Biochemist: The target is a U2A'/phosphoprotein 32 family A C-terminal domain-containing protein from Aquarana catesbeiana, and the binder is an 84-residue minibinder.

Target sequence: MEALTTSRIEELRLSYNDLTDNSCPHLASGIRNNRTLRTLDLIGNNLEGPHFRDLMEALTTSRIEELQ

Starting binder: QRFRLFRPGASLPFMFPNGWYALAKGVVQGSTVTLNFLVVNARTGREVRRTRTVPASELSDDADEAYRQVARIAREIVDEIEAQ

Folding the sequences together gives this model.
């Protein structure tokens, strides 16, 4: 996750990774600082809660074009 | 398993124009799937919960297609909310 901040990746696949609301702050931080990511796959995790809402706010202000 | 998308605890996230997003959780009950949606506008904080029940036969057993089917239902819910 922390490597996302300095990465040049365009696609991040995190499907079925047992992510929860508590996983979202690290993701949100990485997304706010990353400028290359266009596609994020979060299918099959358990992502409901206040941190997930913060993550979605970061996504709506990012360059990400596709969320799954 | 046929409905991998609907494992216990699993959520399906969707992002829509104008700050809307949704989370869907599915419960398979015999021949039906109950889809529980949490729909939120990140800009306004508006939060709406909706439920849709669909015959299990209408959902694809291919996970990618099933995800897209649920995305269309979620989009219809957002459109309904915006129309009111």
């Amino acid at each position: 996750m922390e490597a996302l901040t300095t990465s040049r990746i365009e696609e991040l696949r995190l499907s079925y990774n047992d992510l929860t609301d508590n996983s979202c702050p690290h993701l949100a931080s990485g997304i706010r600082n990353n400028r290359t990511l266009r596609t994020l796959d979060l299918i099959g995790n358990n992502l409901e809660g206040p941190h997930f809402r913060d993550l979605m706010e970061a996504l709506t202000t990012s360059r990400i074009e596709e969320l799954q | 398993q046929r409905f991998r998308l609907f494992r216990p605890g699993a959520s399906l996230p969707f992002m829509f124009p104008n700050g809307w997003y949704a989370l869907a959780k599915g419960v398979v009950q015999g021949s039906t799937v109950t889809l529980n949606f949490l729909v939120v506008n990140a800009r306004t904080g508006r939060e709406v919960r909706r439920t849709r029940t669909v015959p299990a036969s209408e959902l694809s057993d291919d996970a990618d297609e099933a995800y897209r089917q649920v995305a269309r239902i979620a989009r219809e819910i957002v459109d309904e909310i915006e129309a009111q």

What is the site like?

Structural biologist: It combines the target's loop residues Y16 and L42 to E48, a helical face including F52, M56 and L59, and the strand residues L67 and Q68. All structures and outcomes here are computed predictions, with nothing measured in an assay.

Biochemist: Each mutant is made from the parent sequence, meaning the best binder so far. What does R7D/K25N do?

Structural biologist: It is predicted to be strongly deleterious. The binder's loop residue R7 rests on target Y16, and its strand residue K25 forms a salt bridge with target E48. Both positive charges go, and the model cannot place the mutant reliably. Either mutation could be responsible.

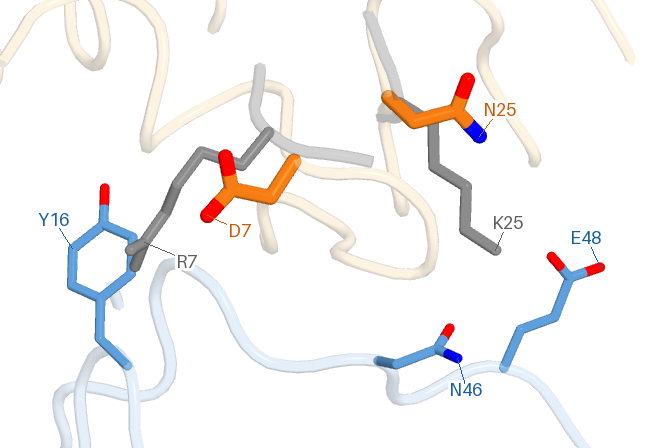
R7D/K25N overlaid on the parent's pose near target Y16, N46 and E48, with old side chains gray, new ones orange and target residues blue. Throughout, dashed lines are the polar contacts of just the one model drawn; a bond that most other predictions lack is treated as absent in the text.

Biochemist: And S11I?

Structural biologist: It underperforms badly in silico. The binder's S11 sits in a loop whose backbone hydrogen-bonds to that of target G44 and N45. Isoleucine branches close to the main chain and may distort this pairing, though the mutant's placement is too uncertain to tell.

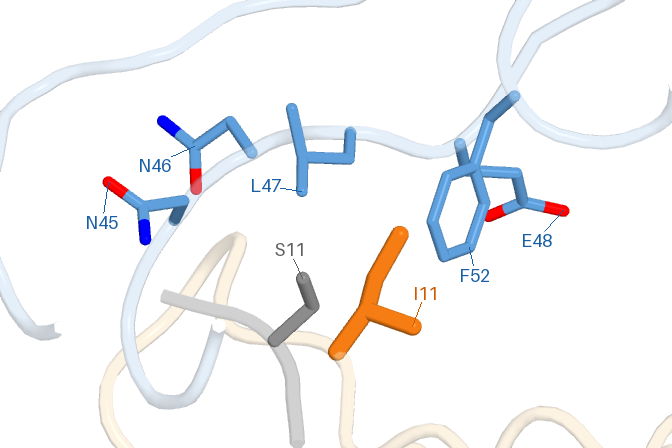
S11I beside target N45, N46, L47, E48 and F52.

Biochemist: What about F14M/M15R?

Structural biologist: This is expected to be a stronger binder, and it becomes the parent sequence. On the binder's first strand, M15 lies against target M56, L59 and L67. Arginine keeps the L67 contact and hydrogen-bonds to the backbone of target L59 and I64. Binder Y21 also trades target F52 and R53 for L59 and bonds to the backbone of M56 and T60. Position 14 stays peripheral, so arginine is the likelier contributor, but it is not tested alone.

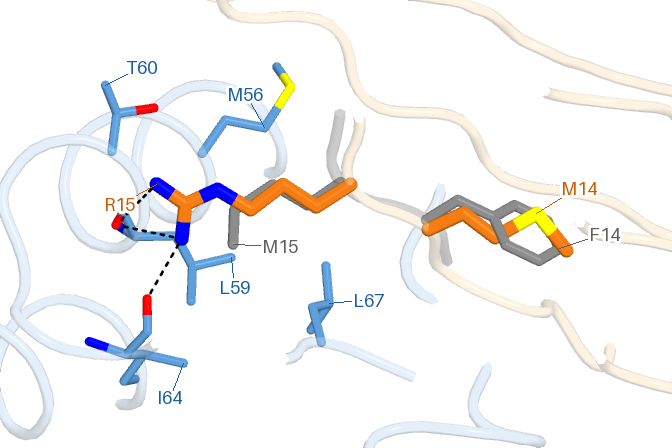
F14M/M15R with target M56, L59, T60, I64 and L67.

Biochemist: How does S11Y fare?

Structural biologist: It is predicted to be deleterious. Tyrosine retains the backbone pairing, lies against target N46 and E48, and hydrogen-bonds to E48. However, serine's bonds to the backbone of target N45 and L47 disappear, as do binder K25's links to N46 and E48. The large ring may fit this spot imperfectly.

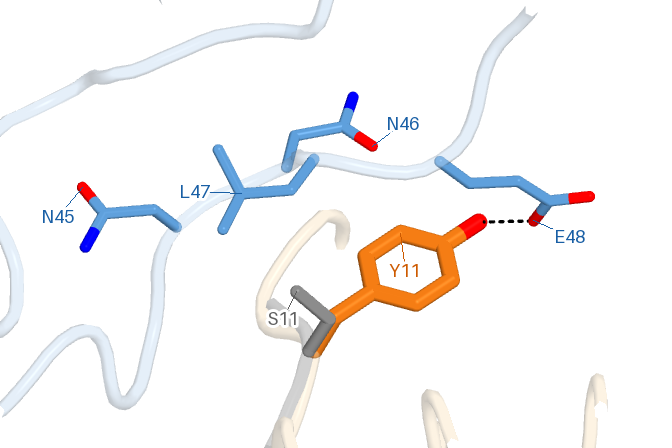
S11Y beside target N45, N46, L47 and E48.

Biochemist: And A42K?

Structural biologist: A much weaker binder is expected. The binder's loop residue A42 sits against target M56, and a long, charged lysine probably suits that hydrophobic contact poorly. No dependable complex emerges.

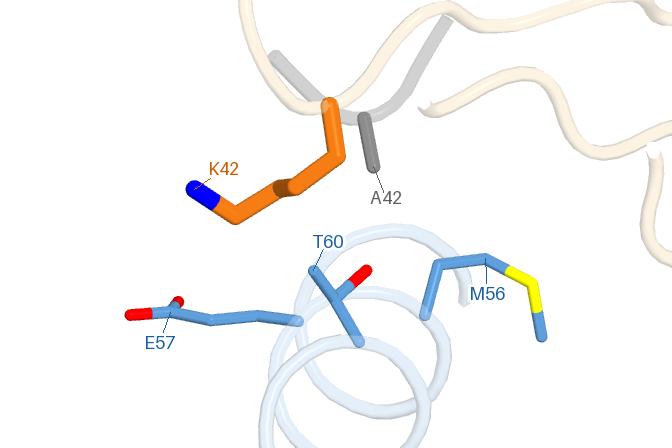
A42K near target M56, E57 and T60.

Biochemist: What comes of M14F/S31D/V40L?

Structural biologist: It is predicted to be neutral, so the parent sequence stays. On the third strand, leucine adds target F52 to valine's contact with M56, while binder R7 and L12 lose target Y16 and I43, respectively. These changes may cancel. Position 14 still only grazes the target, and 31 makes no lasting contact.

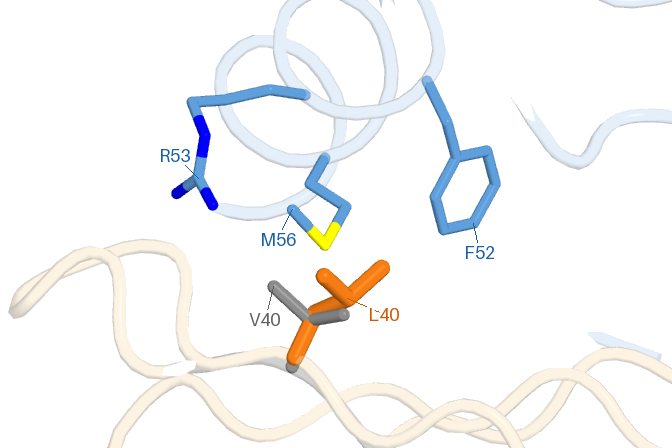
V40L with target F52, R53 and M56.

Biochemist: And R7D/Y21R/Y67M?

Structural biologist: It underperforms severely in silico, with no reliable docking. Binder Y21 lies against target M56, L59 and L67 and hydrogen-bonds to M56 and T60. The binder's helical Y67 meets target I43 and Q68. Losing both rings and the R7 contact plausibly removes too much support.

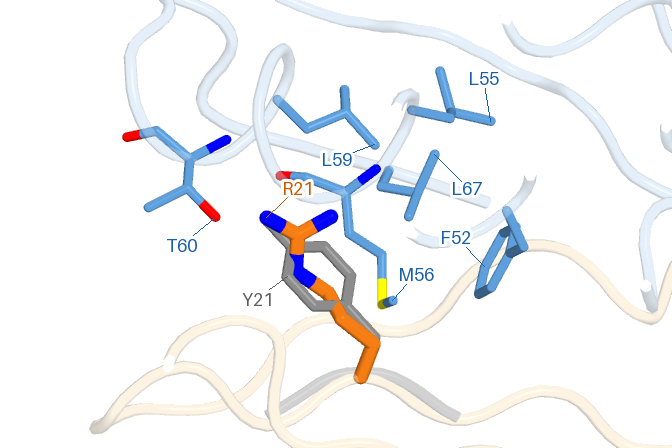
Y21R overlaid on the parent's pose, with target residues including M56, L59, T60 and L67.

Biochemist: What about R7F/R15T/Y67W?

Structural biologist: The set is predicted to be strongly deleterious. Threonine seems too short for R15's bonds to the target backbone, but the contacts of binder R7 and Y67 are also at stake. The uncertain complex cannot separate these effects.

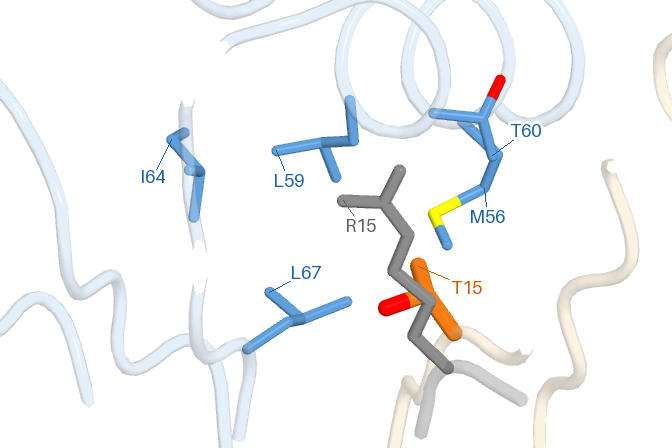
R15T with target M56, L59, T60, I64 and L67.

Biochemist: And P13T/Y21F/L23R?

Structural biologist: This is expected to be a far weaker binder, and its placement is unresolved. In the parent sequence, P13 nestles against target L42, L67 and Q68, and L23 against E48 and F52. Both strand positions turn polar while Y21 loses its hydrogen-bonding hydroxyl. Any of these could hurt.

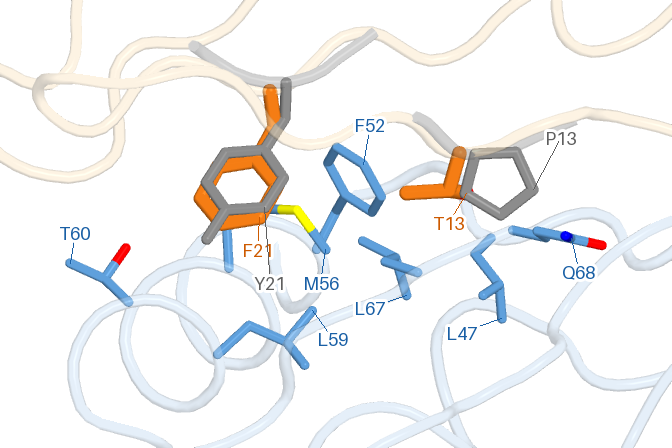
P13T/Y21F with target residues including M56, T60, L67 and Q68.

Biochemist: What does K25G do?

Structural biologist: In silico it underperforms sharply, without a trustworthy complex. Glycine removes K25's hydrogen bond to target N46 and salt bridge with E48. It also favors strands poorly, so the damage may involve the binder's fold.

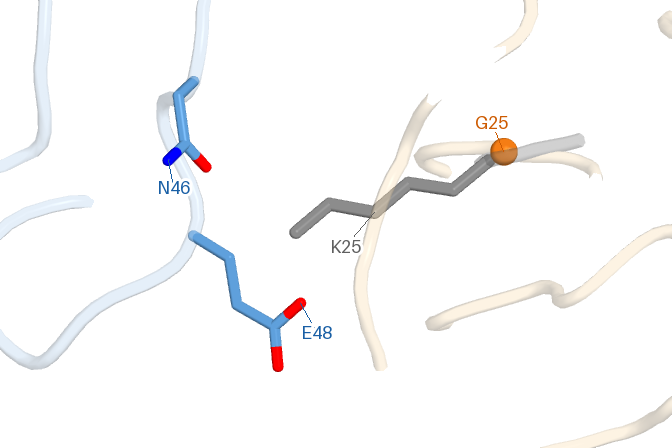
K25G overlaid on the parent's pose near target N46 and E48.

Biochemist: And R4V/G9S?

Structural biologist: The pair is predicted to be highly deleterious. Binder R4 touches and hydrogen-bonds to target Y16, while G9 skims N45 and N46. Valine may lack the reach, or serine may restrict the loop. The model offers no firm arrangement to judge from.

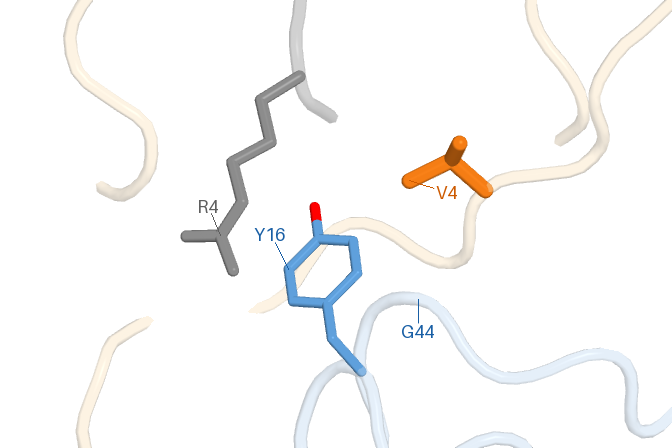
R4V overlaid on the parent's pose near target Y16 and G44.

Biochemist: How about A10K?

Structural biologist: It is expected to bind far more weakly. The binder's loop residue A10 lies against target G44, a close approach that probably leaves little room for lysine. The mutant cannot be positioned with confidence.

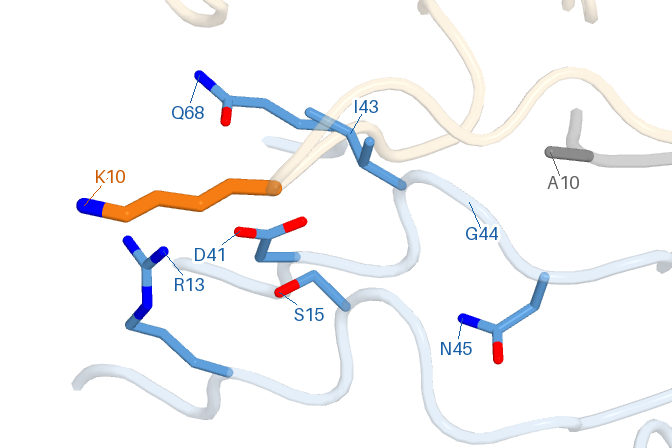
A10K overlaid on the parent's pose, with target residues including I43, G44 and N45.

Biochemist: And Q1S/S11L/S31D?

Structural biologist: It outperforms in silico and becomes the parent sequence. Leucine keeps the backbone pairing with target G44 and N45 and replaces serine's side-chain bonds with packing against N46 and E48. Binder L12 loses target I43, and K25 loses N46 and E48, so that salt bridge is dispensable here. Leucine, smaller than tyrosine and branched farther out than isoleucine, may fit better than either. Positions 1 and 31 make no persistent contact, but could still contribute.

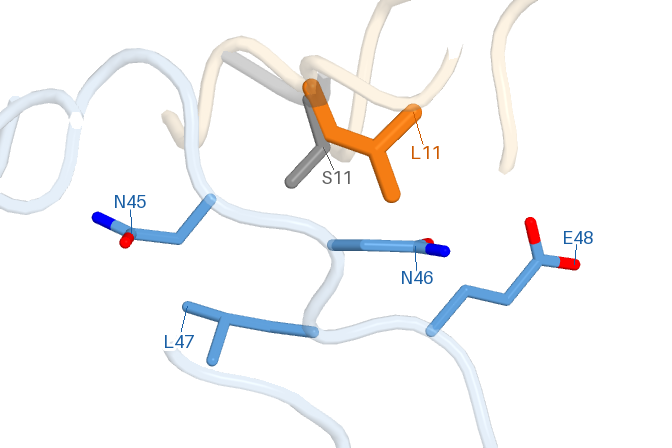
S11L beside target N45, N46, L47 and E48.

Biochemist: What about A66L?

Structural biologist: It is predicted to be beneficial and is carried forward. Neither residue at this helix position steadily touches the target, so contacts do not explain the gain. Leucine might improve packing within the binder.

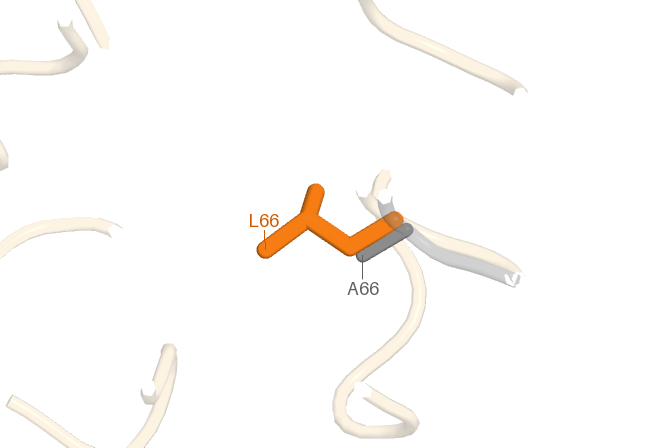
A66L, with no target residue close enough to draw.

Biochemist: And L11K/A42Q/G45A?

Structural biologist: It underperforms greatly in silico, leaving the complex uncertain. Polar side chains replace binder L11, against target N46 and E48, and A42, against M56. That may spoil both contacts, although losing the binder's flexible G45, near target R53, could matter too.

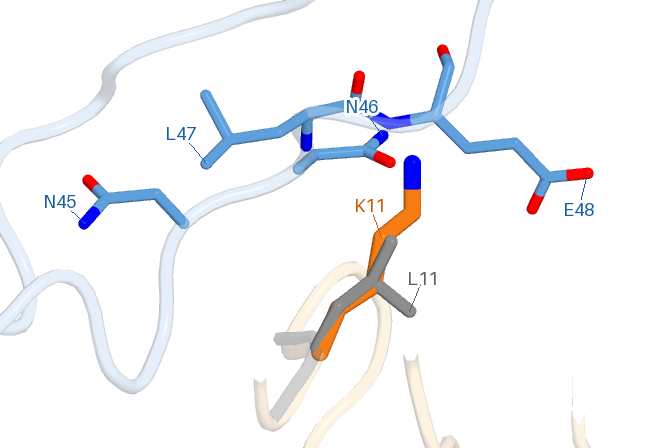
L11K overlaid on the parent's pose beside target N45, N46, L47 and E48.

Biochemist: How does A10R/L12M/R49F fare?

Structural biologist: A far weaker binder is expected, with no convincing placement. Arginine may crowd target G44, as suspected for A10K, and phenylalanine cannot keep the salt bridge between binder R49 and target E48. Binder L12 only brushes target I43. Their separate effects are unknown.

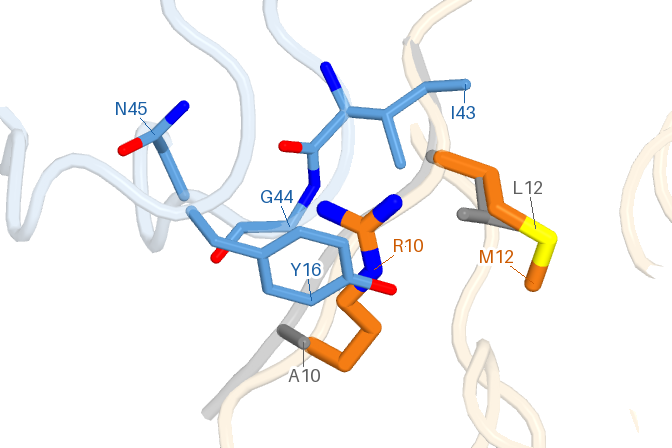
A10R/L12M overlaid on the parent's pose near target Y16, I43, G44 and N45.

Biochemist: And G9H/L23Y/G45E?

Structural biologist: This is predicted to be severely deleterious. Tyrosine may be too bulky where L23 meets target E48 and F52, and two binder glycines at the interface edge gain side chains. With no reliable complex, the cause stays open.

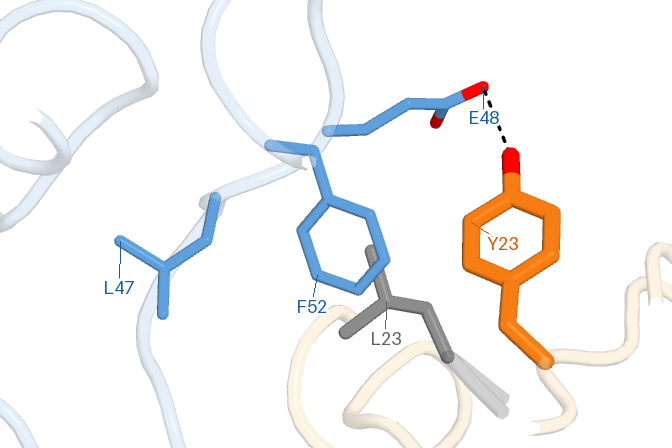
L23Y with target L47, E48 and F52.

Biochemist: What does T44E do?

Structural biologist: It underperforms in silico. The binder's loop residue T44 grazes target R53, whereas glutamate forms no stable contact despite its complementary charge. So small a change hardly explains the loss.

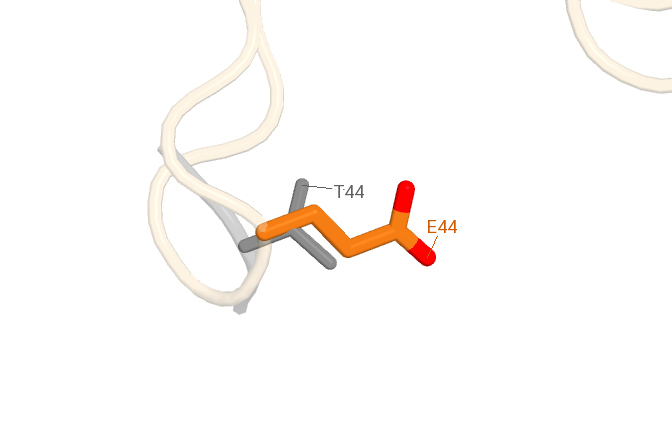
T44E, with no target residue close enough to draw.

Biochemist: Which design is best overall?

Structural biologist: The one carrying Q1S/S11L/F14M/M15R/S31D/A66L. It far outperforms the starting binder in silico, and its interface is confidently predicted.

Final binder: SRFRLFRPGALLPMRFPNGWYALAKGVVQGDTVTLNFLVVNARTGREVRRTRTVPASELSDDADELYRQVARIAREIVDEIEAQ

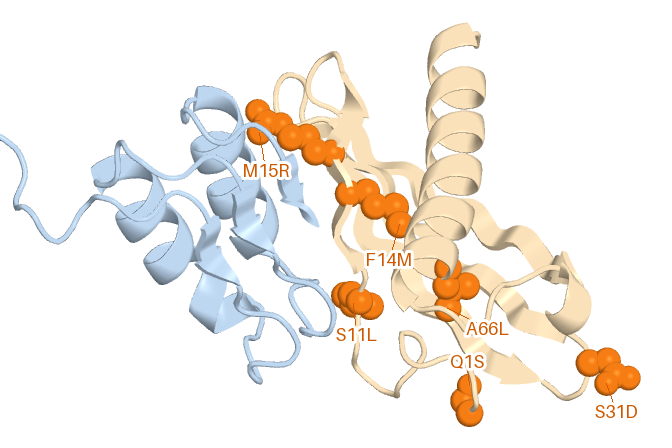
The final complex, with the target pale blue, the binder pale orange and side chains that differ from the start as orange spheres.

Biochemist: What does this target want from a binder?

Structural biologist: The predictions favor a binder loop that pairs with the backbone of target G44 and N45, with a small alanine at position 10 and, apparently, leucine at 11. They also favor long hydrogen-bond donors, binder R15 and Y21, reaching the target backbone from M56 to I64. Nonpolar binder residues P13, L23, L38, V40 and A42 supply packing alongside Y67, while R7 covers target Y16 and R49 pairs with target E48. Leucine is preferred to alanine at binder position 66, outside the interface.

In the binder, the predictions disfavor lysine at 10 or 42, isoleucine or tyrosine at 11, glycine at 25 and glutamate at 44. Replacing R7, P13, R15, Y21, L23, R49 or Y67 also looks risky, though that evidence comes only from combined mutations.